Edits to a nanobody against VapC20

The target was the 23S rRNA-specific endonuclease VapC20: MNTKRLLLDTVFIQALLNRRDQYHFQSRAAFPMVREALEVWVTQAVLTEVGNALSGIDRSAAVQFIEQCYQTVNVRVVSVDRALLMRALRLYGSRQDKTWGLTDCISFAVMQEQGLLEALTADEHFVQAGYRALLLNP

The starting nanobody, numbered sequentially along its chain, was: QVQLQESGGGLVQPGGSLRLSCAASGFTIRNRALRWYRQAPGEEREFVAFISSSGDDINYADSVKGRFTISRDNGKNTLYLQMNSLKPEDTAVYFCVASLSGLLVSWGQGTQVTVSS

This is the structural model for those sequences.
Amino acid sequence: MNTKRLLLDTVFIQALLNRRDQYHFQSRAAFPMVREALEVWVTQAVLTEVGNALSGIDRSAAVQFIEQCYQTVNVRVVSVDRALLMRALRLYGSRQDKTWGLTDCISFAVMQEQGLLEALTADEHFVQAGYRALLLNP
Amino acid sequence: QVQLQESGGGLVQPGGSLRLSCAASGFTIRNRALRWYRQAPGEEREFVAFISSSGDDINYADSVKGRFTISRDNGKNTLYLQMNSLKPEDTAVYFCVASLSGLLVSWGQGTQVTVSS
Repeated sequence: MNTKRLLLDTVFIQALLNRRDQYHFQSRAAFPMVREALEVWVTQAVLTEVGNALSGIDRSAAVQFIEQCYQTVNVRVVSVDRALLMRALRLYGSRQDKTWGLTDCISFAVMQEQGLLEALTADEHFVQAGYRALLLNP
Repeated sequence: QVQLQESGGGLVQPGGSLRLSCAASGFTIRNRALRWYRQAPGEEREFVAFISSSGDDINYADSVKGRFTISRDNGKNTLYLQMNSLKPEDTAVYFCVASLSGLLVSWGQGTQVTVSS
């Protein structure tokens, strides 16, 4: 039996909700994977970025998606508390050799803590961090 | 009208068995992931079992693994939970859940299972 435990990244959600995104078609095709996963993880930092990015594009779609993340059964929304943020900051500050954003580092800290190996994203930073980016290499 | 109706709950002694059914109406369970959850008094709802839309992927909460079996019959539009070796801590209201479009889900009304001597 092959069970999926996934992290959602901003790139996937923006692509899903914006018809003009270069990854829109791929994200729509991958969305059944989210519904069928045993565990789908997403941070409040990612959801906040989605809300900001969709402000001038489709504000209603962002609201609906974020609300559904809290209402459905297999999605775990991770609050960014002080302990998580400090772990992410240590990673962020220690990798002077990378261009990883802080939101990515928060996601990496969650993935390490929860033993997650795969993320729904096209962001190469996830590959650099040792994770599988499902929109790049399904 | 989309509805899920559980049945098969009741009072049973420790070590006993029950088979829960969840009949869907107003939609087909075919091509939908299905789940069982339960809620004990004063507790939050907790995951019990999952079966994928194809039936090929099945998962259980650690607390029920080896004792409970989830199954589906798409022809009868029904989800099942076979519960064996029941324990007092299995006492709860049991709910079936079906995936809909997007991230939406439909919940059943629940059926009471009570394990007591």

Every structure and effect on binding described here is a computed estimate, and none was measured.

The first mutant changed the binder's arginine 35 to proline, isoleucine 58 to threonine and leucine 103 to tyrosine. Arg35, in CDR1, had hydrogen-bonded to the backbone of the target's own Arg35 and Ala37, while Ile58 had no lasting contact. Leu103, in CDR3, had nestled among target Phe31, Phe65, Gln68, Cys69 and Thr72. Under these edits, predicted affinity fell steeply, and no reliable complex emerged. Proline cannot make arginine's hydrogen bonds, and tyrosine may have crowded the pocket, but the effects could not be separated.

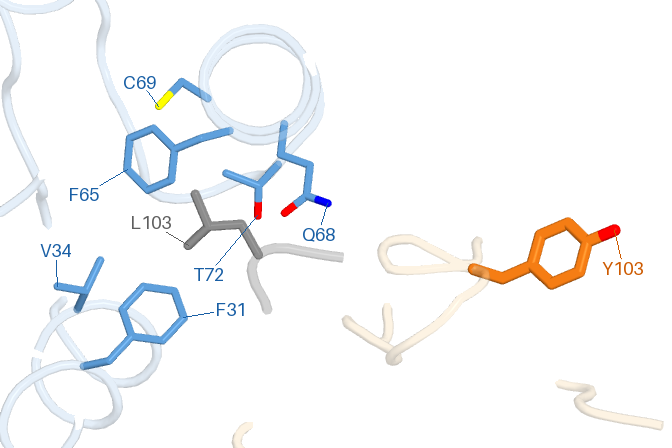
Leucine 103 to tyrosine, overlaid on the earlier pose near target Phe31, Phe65 and Cys69, with the old side chain gray, the new one orange and target residues blue. Dashes in these pictures mark polar contacts in a single prediction; only those that persist from model to model count as bonds in the text.

The next mutant changed only leucine 103 to threonine, in that same largely hydrophobic pocket. Its modelled grip on the target loosened greatly, and its position became uncertain. Threonine is shorter and partly polar, so it probably left the space beside the target's phenylalanines unfilled.

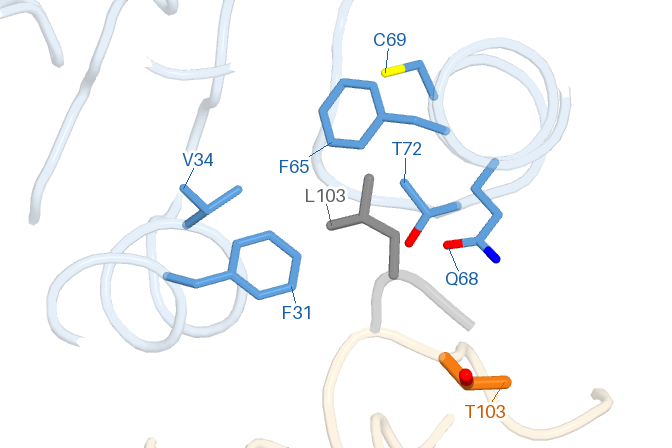
Leucine 103 to threonine, overlaid on the earlier pose near target Phe31, Phe65 and Thr72.

Serine 53 to glutamine came with glycine 102 to glutamine and leucine 104 to isoleucine. Ser53, in CDR2, had hydrogen-bonded to target Glu36. In CDR3, Gly102 had grazed target Phe31, Arg35 and Gln68, and Leu104 had rested against Gln68. These changes sharply decreased the binder's predicted affinity, leaving no dependable pose. Either glutamine may have been too long for a site that had held a very small residue.

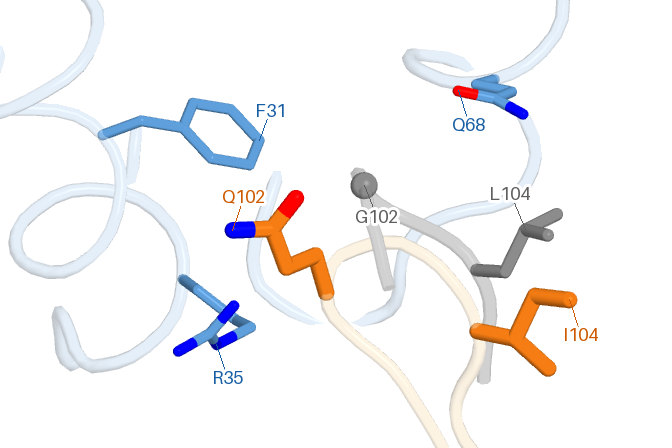
Glycine 102 to glutamine and leucine 104 to isoleucine, with target Phe31, Arg35 and Gln68.

Another mutant combined aspartate 57 to serine, leucine 103 to phenylalanine and leucine 104 to glutamate. Asp57, in CDR2, had lain against target Asn2, with Leu103 in its pocket and Leu104 on target Gln68. Computed affinity moved far downward, and the binder could not be placed with confidence. Phenylalanine kept position 103 hydrophobic, so its shape, or either accompanying edit, may have been the difficulty.

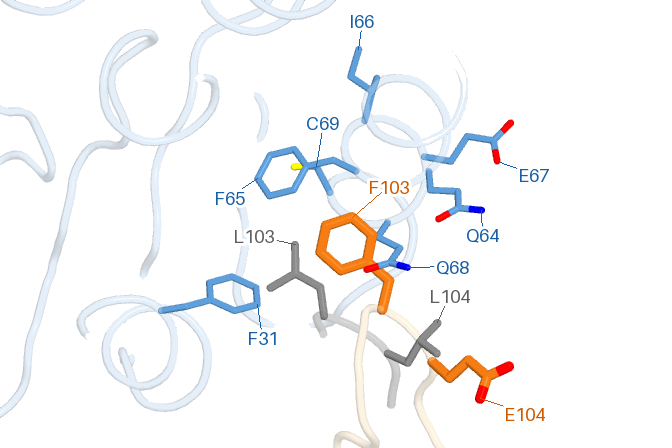
Leucine 103 to phenylalanine and leucine 104 to glutamate, overlaid on the earlier pose near target Phe31, Phe65 and Gln68.

Arginine 30 to serine and arginine 32 to tyrosine, both in CDR1, were paired with leucine 104 to glycine. Arg30 had made no regular contact, Arg32 had brushed target Glu36, and Leu104 had leaned on target Gln68. The predicted grip loosened severely, with no settled pose. Such modest contacts hardly explain the loss, though glycine may have made the loop beside Leu103 too flexible.

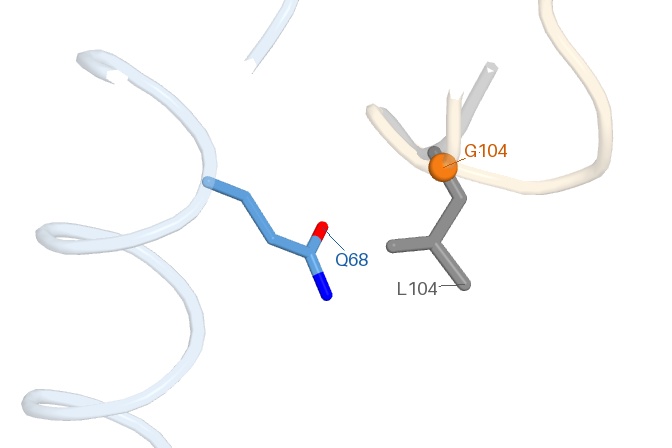
Leucine 104 to glycine, overlaid on the earlier pose beside target Gln68.

The following mutant carried glycine 102 to arginine and leucine 103 to isoleucine, altering both the pocket residue and the glycine that skimmed target Phe31, Arg35 and Gln68. The pair greatly decreased expected affinity, and no convincing complex formed. The new arginine could have been repelled by target Arg35, or isoleucine, which branches nearer the backbone than leucine, could have fitted poorly.

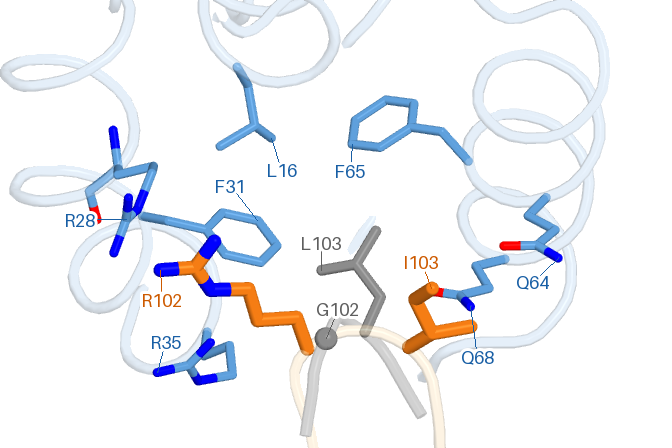
Glycine 102 to arginine and leucine 103 to isoleucine, overlaid on the earlier pose near target Phe31, Arg35 and Phe65.

Next came asparagine 59 to tryptophan, serine 99 to threonine and leucine 100 to isoleucine. Asn59, in CDR2, had touched target Leu38, while the two CDR3 residues had only brushed target Arg35. Under these edits, predicted affinity moved upward, and this mutant became the running best. Trp59 spread across target Asn2, Lys4, Glu36, Ala37 and Leu38, whereas Thr99 stayed marginal and Ile100 made no lasting contact. The broad indole ring plausibly helped by burying more surface, although it was not tested alone.

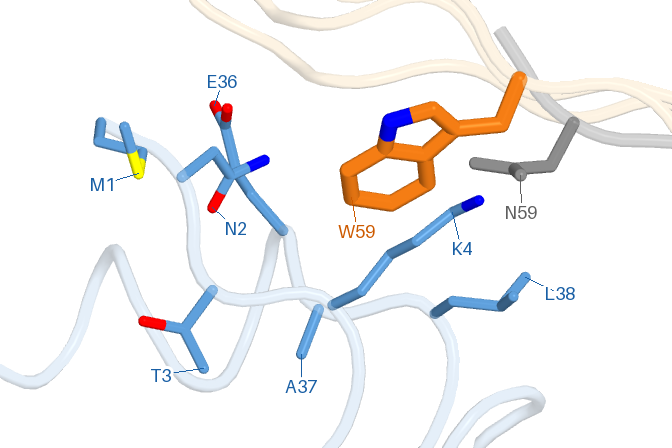
Asparagine 59 to tryptophan, with target Asn2, Lys4, Glu36, Ala37 and Leu38.

On this background, a mutant changed just leucine 103 to asparagine, in the pocket lined by target Phe31, Phe65 and Cys69. The modelled grip became far looser than that of the running best, and the pose was unreliable. Asparagine resembles leucine in outline but is polar. As with threonine, burying a polar group among these side chains was probably costly.

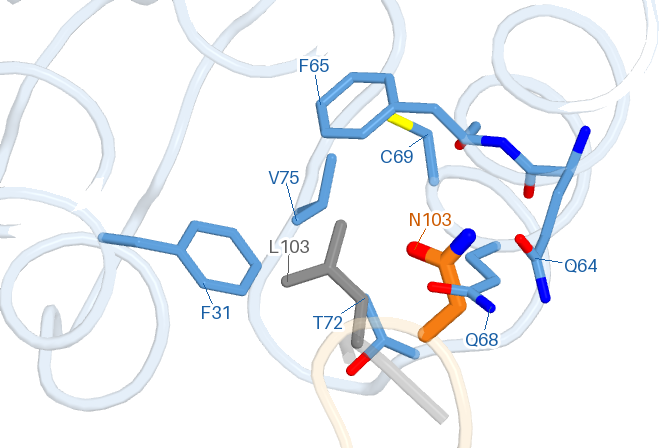
Leucine 103 to asparagine, overlaid on the earlier pose near target Phe31, Phe65 and Cys69.

Serine 53 to lysine was then combined with glycine 102 to asparagine. Ser53 had hydrogen-bonded to target Glu36, and in the running best the backbone of Gly102 bonded to target Arg35. These changes cut predicted affinity drastically and left the binder without a clear placement. Lysine might seem a natural partner for glutamate, but both sites may depend on a close backbone approach that larger side chains disturb.

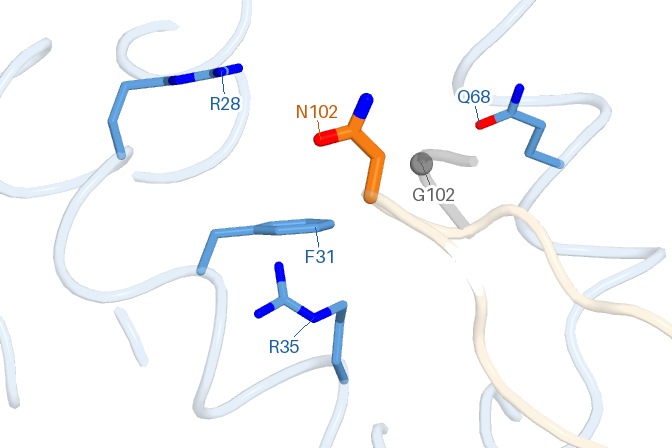
Glycine 102 to asparagine, with target Arg28, Phe31, Arg35 and Gln68.

A single edit, threonine 99 to serine, restored the original residue where threonine had lightly touched target Arg35. Computed affinity moved downward, so threonine was kept. Ser99 made no consistent contact with the target. The methyl group may have helped in this version of the loop, but so faint a contact is a weak explanation.

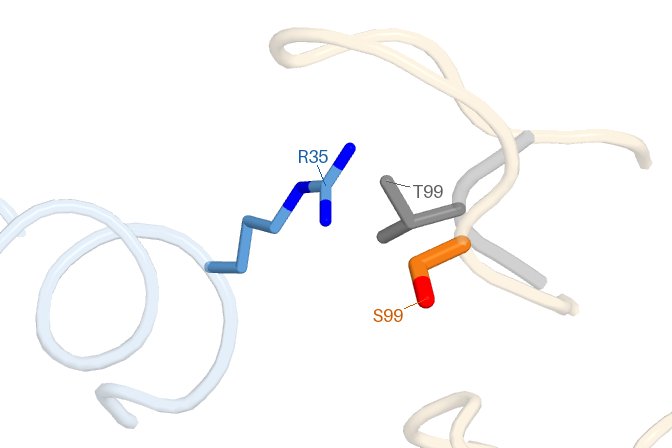
Threonine 99 to serine, beside target Arg35.

The next mutant changed the binder's arginine 35 to tyrosine and phenylalanine 50 to tyrosine. The arginine had bonded to the backbone of target Arg35 and Ala37 and lain against Val73 and Asn74, while Phe50, in CDR2, had rested on target Glu36. The predicted grip weakened greatly, and no trustworthy pose remained. Like proline earlier, tyrosine could not mimic the guanidinium group's bonding to backbone carbonyls, though the added hydroxyl at position 50 may also have interfered.

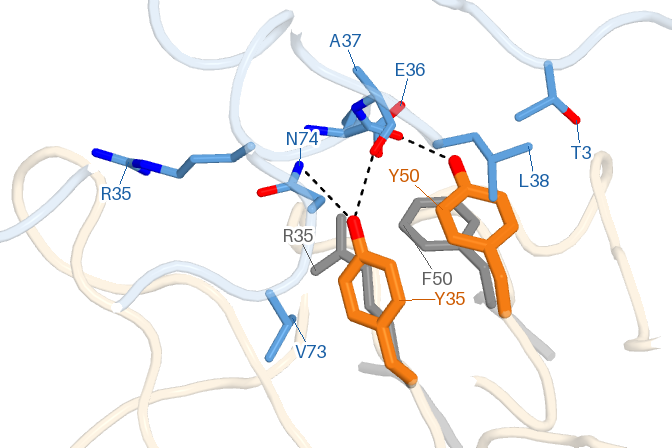
Arginine 35 to tyrosine and phenylalanine 50 to tyrosine, with target Arg35, Glu36, Ala37 and Asn74.

Three adjacent CDR3 edits followed: serine 101 to glutamate, glycine 102 to serine and leucine 103 to phenylalanine. Ser101 had grazed target Gln68, Gly102 had bonded to target Arg35, and Leu103 had filled the pocket. Together they greatly decreased modelled affinity, and the binding mode was unresolved. This stretch of loop seemed to need a particular shape, although no single edit could be blamed.

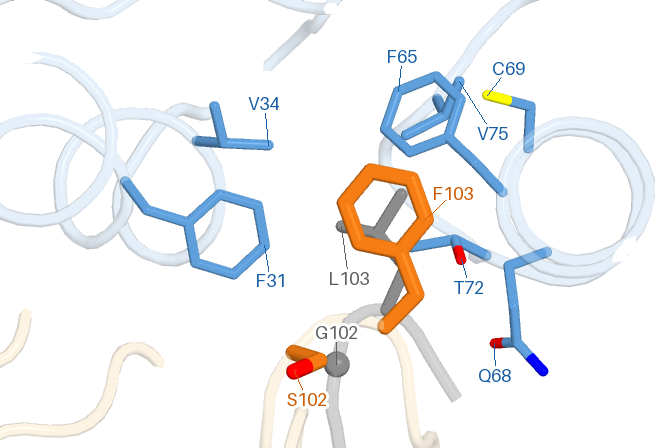
Glycine 102 to serine and leucine 103 to phenylalanine, with target Phe31, Phe65, Gln68 and Cys69.

In CDR2, serine 52 to asparagine accompanied aspartate 57 to phenylalanine. In the running best, Ser52 had only skimmed target Glu36, and Asp57 had done the same with target Asn2. Under these edits, expected affinity dropped a long way, with no credible pose. The old contacts do not account for this, though the extra bulk may have displaced the loop carrying Ser53.

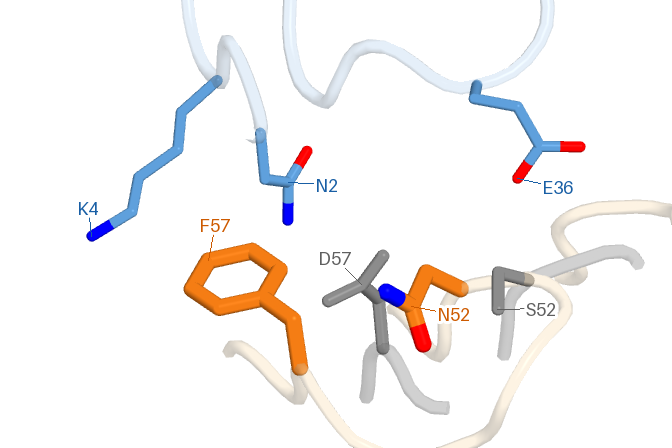
Serine 52 to asparagine and aspartate 57 to phenylalanine, with target Asn2, Lys4 and Glu36.

Another mutant paired isoleucine 100 to leucine with valine 105 to glutamine, both in CDR3. Ile100 had stayed mostly clear of the target, and Val105 had sat against target Thr72 and Val73. The predicted grip tightened, and both edits entered the running best. Leu100 just reached target Arg35. Gln105 kept the Thr72 contact and hydrogen-bonded to Asn74 and the backbone of Val73, suggesting that an amide suits this target loop, though the two edits were not separated. Elsewhere, binder Asp57 gained a bond to the backbone of target Asn2, binder Arg35 and Val97 lost contact with target Val73, and Leu103 lost its backbone bond to target Gln68.

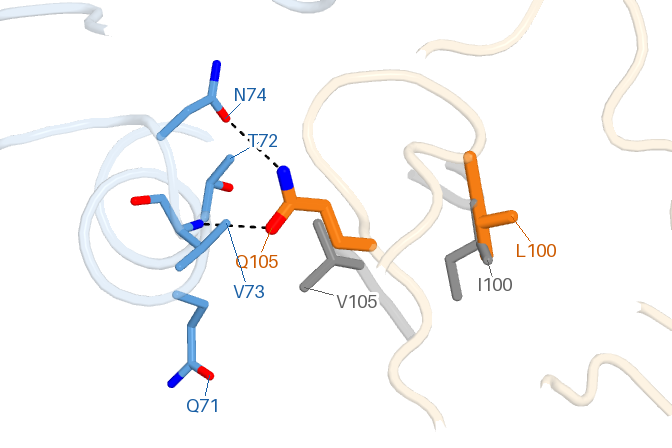
Valine 105 to glutamine and isoleucine 100 to leucine, with target Thr72, Val73 and Asn74.

Alanine 33 to isoleucine, serine 53 to isoleucine and aspartate 57 to serine came next. Ala33, in CDR1, had touched target Glu36, Ser53 had hydrogen-bonded to it, and Asp57 had bonded to target Asn2 while touching Met1. These changes decreased the binder's predicted affinity. Ile33 reached both Arg35 and Glu36 on the target, but Ile53 made no lasting contact and Ser57 only brushed Asn2. The lost CDR2 hydrogen bonds probably outweighed the gains, which included a backbone bond from Leu100 to target Arg35.

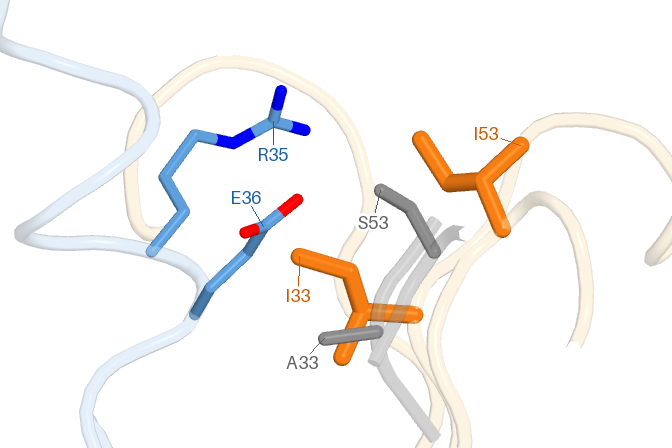
Alanine 33 to isoleucine and serine 53 to isoleucine, with target Arg35 and Glu36.

Threonine 99 to serine was then tried in the loop that now held Leu100 and Gln105, where Thr99 rested against target Arg35. This time computed affinity moved upward, and the mutant became the running best. Ser99 kept the same contact, so the contacts do not explain the gain. Since the identical edit had been unfavorable beside Ile100 and Val105, the preference at position 99 apparently depended on the rest of the loop.

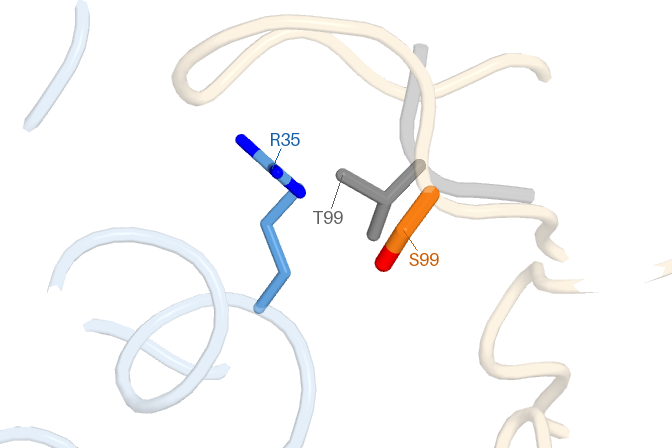
Threonine 99 to serine, shown with target Arg35.

A further mutant carried alanine 33 to valine, leucine 100 to histidine and glycine 102 to alanine. Ala33 had touched target Glu36, Leu100 had grazed target Arg35, and Gly102 had bonded to that arginine through its backbone. The modelled grip loosened, and the edits were not kept. Val33 and His100 retained the old contacts, while Ala102 met target Phe31 and lost the backbone bond. Ser99 also lost its contact with target Arg35, and Asp57 its bond to the backbone of target Asn2. Even a methyl group at position 102 may have shifted the loop, though the other edits could share responsibility.

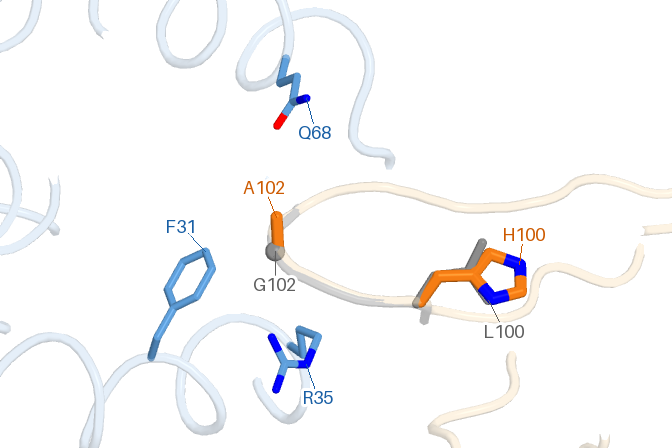
Glycine 102 to alanine and leucine 100 to histidine, with target Phe31, Arg35 and Gln68.

The best design overall came from the second threonine 99 to serine mutant, with a confidently modelled interface and far better predicted binding than the start. Positions 99 and 100 had returned to their original residues, leaving asparagine 59 to tryptophan and valine 105 to glutamine as the only net edits.

Its sequence was: QVQLQESGGGLVQPGGSLRLSCAASGFTIRNRALRWYRQAPGEEREFVAFISSSGDDIWYADSVKGRFTISRDNGKNTLYLQMNSLKPEDTAVYFCVASLSGLLQSWGQGTQVTVSS

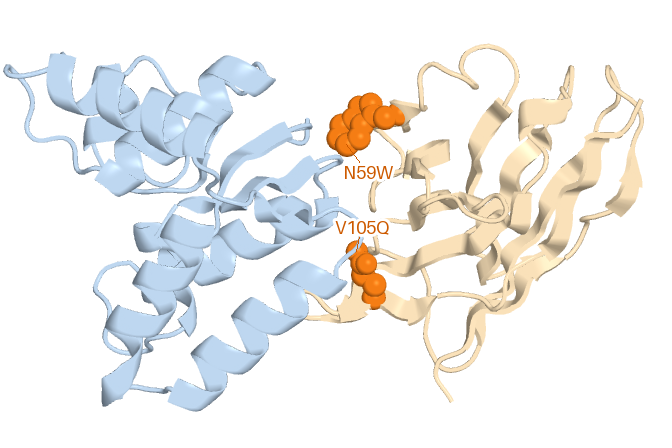
The final complex, with the target pale blue, the binder pale orange and the side chains that differ from the start as orange spheres.

Against this target, the predictions favored leucine at binder position 103, in the pocket formed by target Phe31, Phe65, Gln68, Cys69 and Thr72, with glycine before it at 102. They favored arginine at binder position 35 for the backbone of target Arg35 and Ala37, a small hydroxyl side chain at 53 for target Glu36, and aspartate at 57 for target Asn2. The improved designs added a broad aromatic ring at 59, over target Lys4, Ala37 and Leu38, and then an amide at 105, bonding to target Val73 and Asn74. Framework residues Tyr37 and Trp107 covered target Val73, and Phe47 met target Leu38.

The clearest thing to avoid was a polar replacement for Leu103, since threonine and asparagine each sharply lowered predicted affinity on their own. Aromatic or beta-branched hydrophobic residues there, larger residues at 53 or 102, and replacements at 35 or 57 also fared badly in the models, but only ever alongside other edits. Between serine and threonine at position 99, the predictions favored whichever suited the surrounding loop.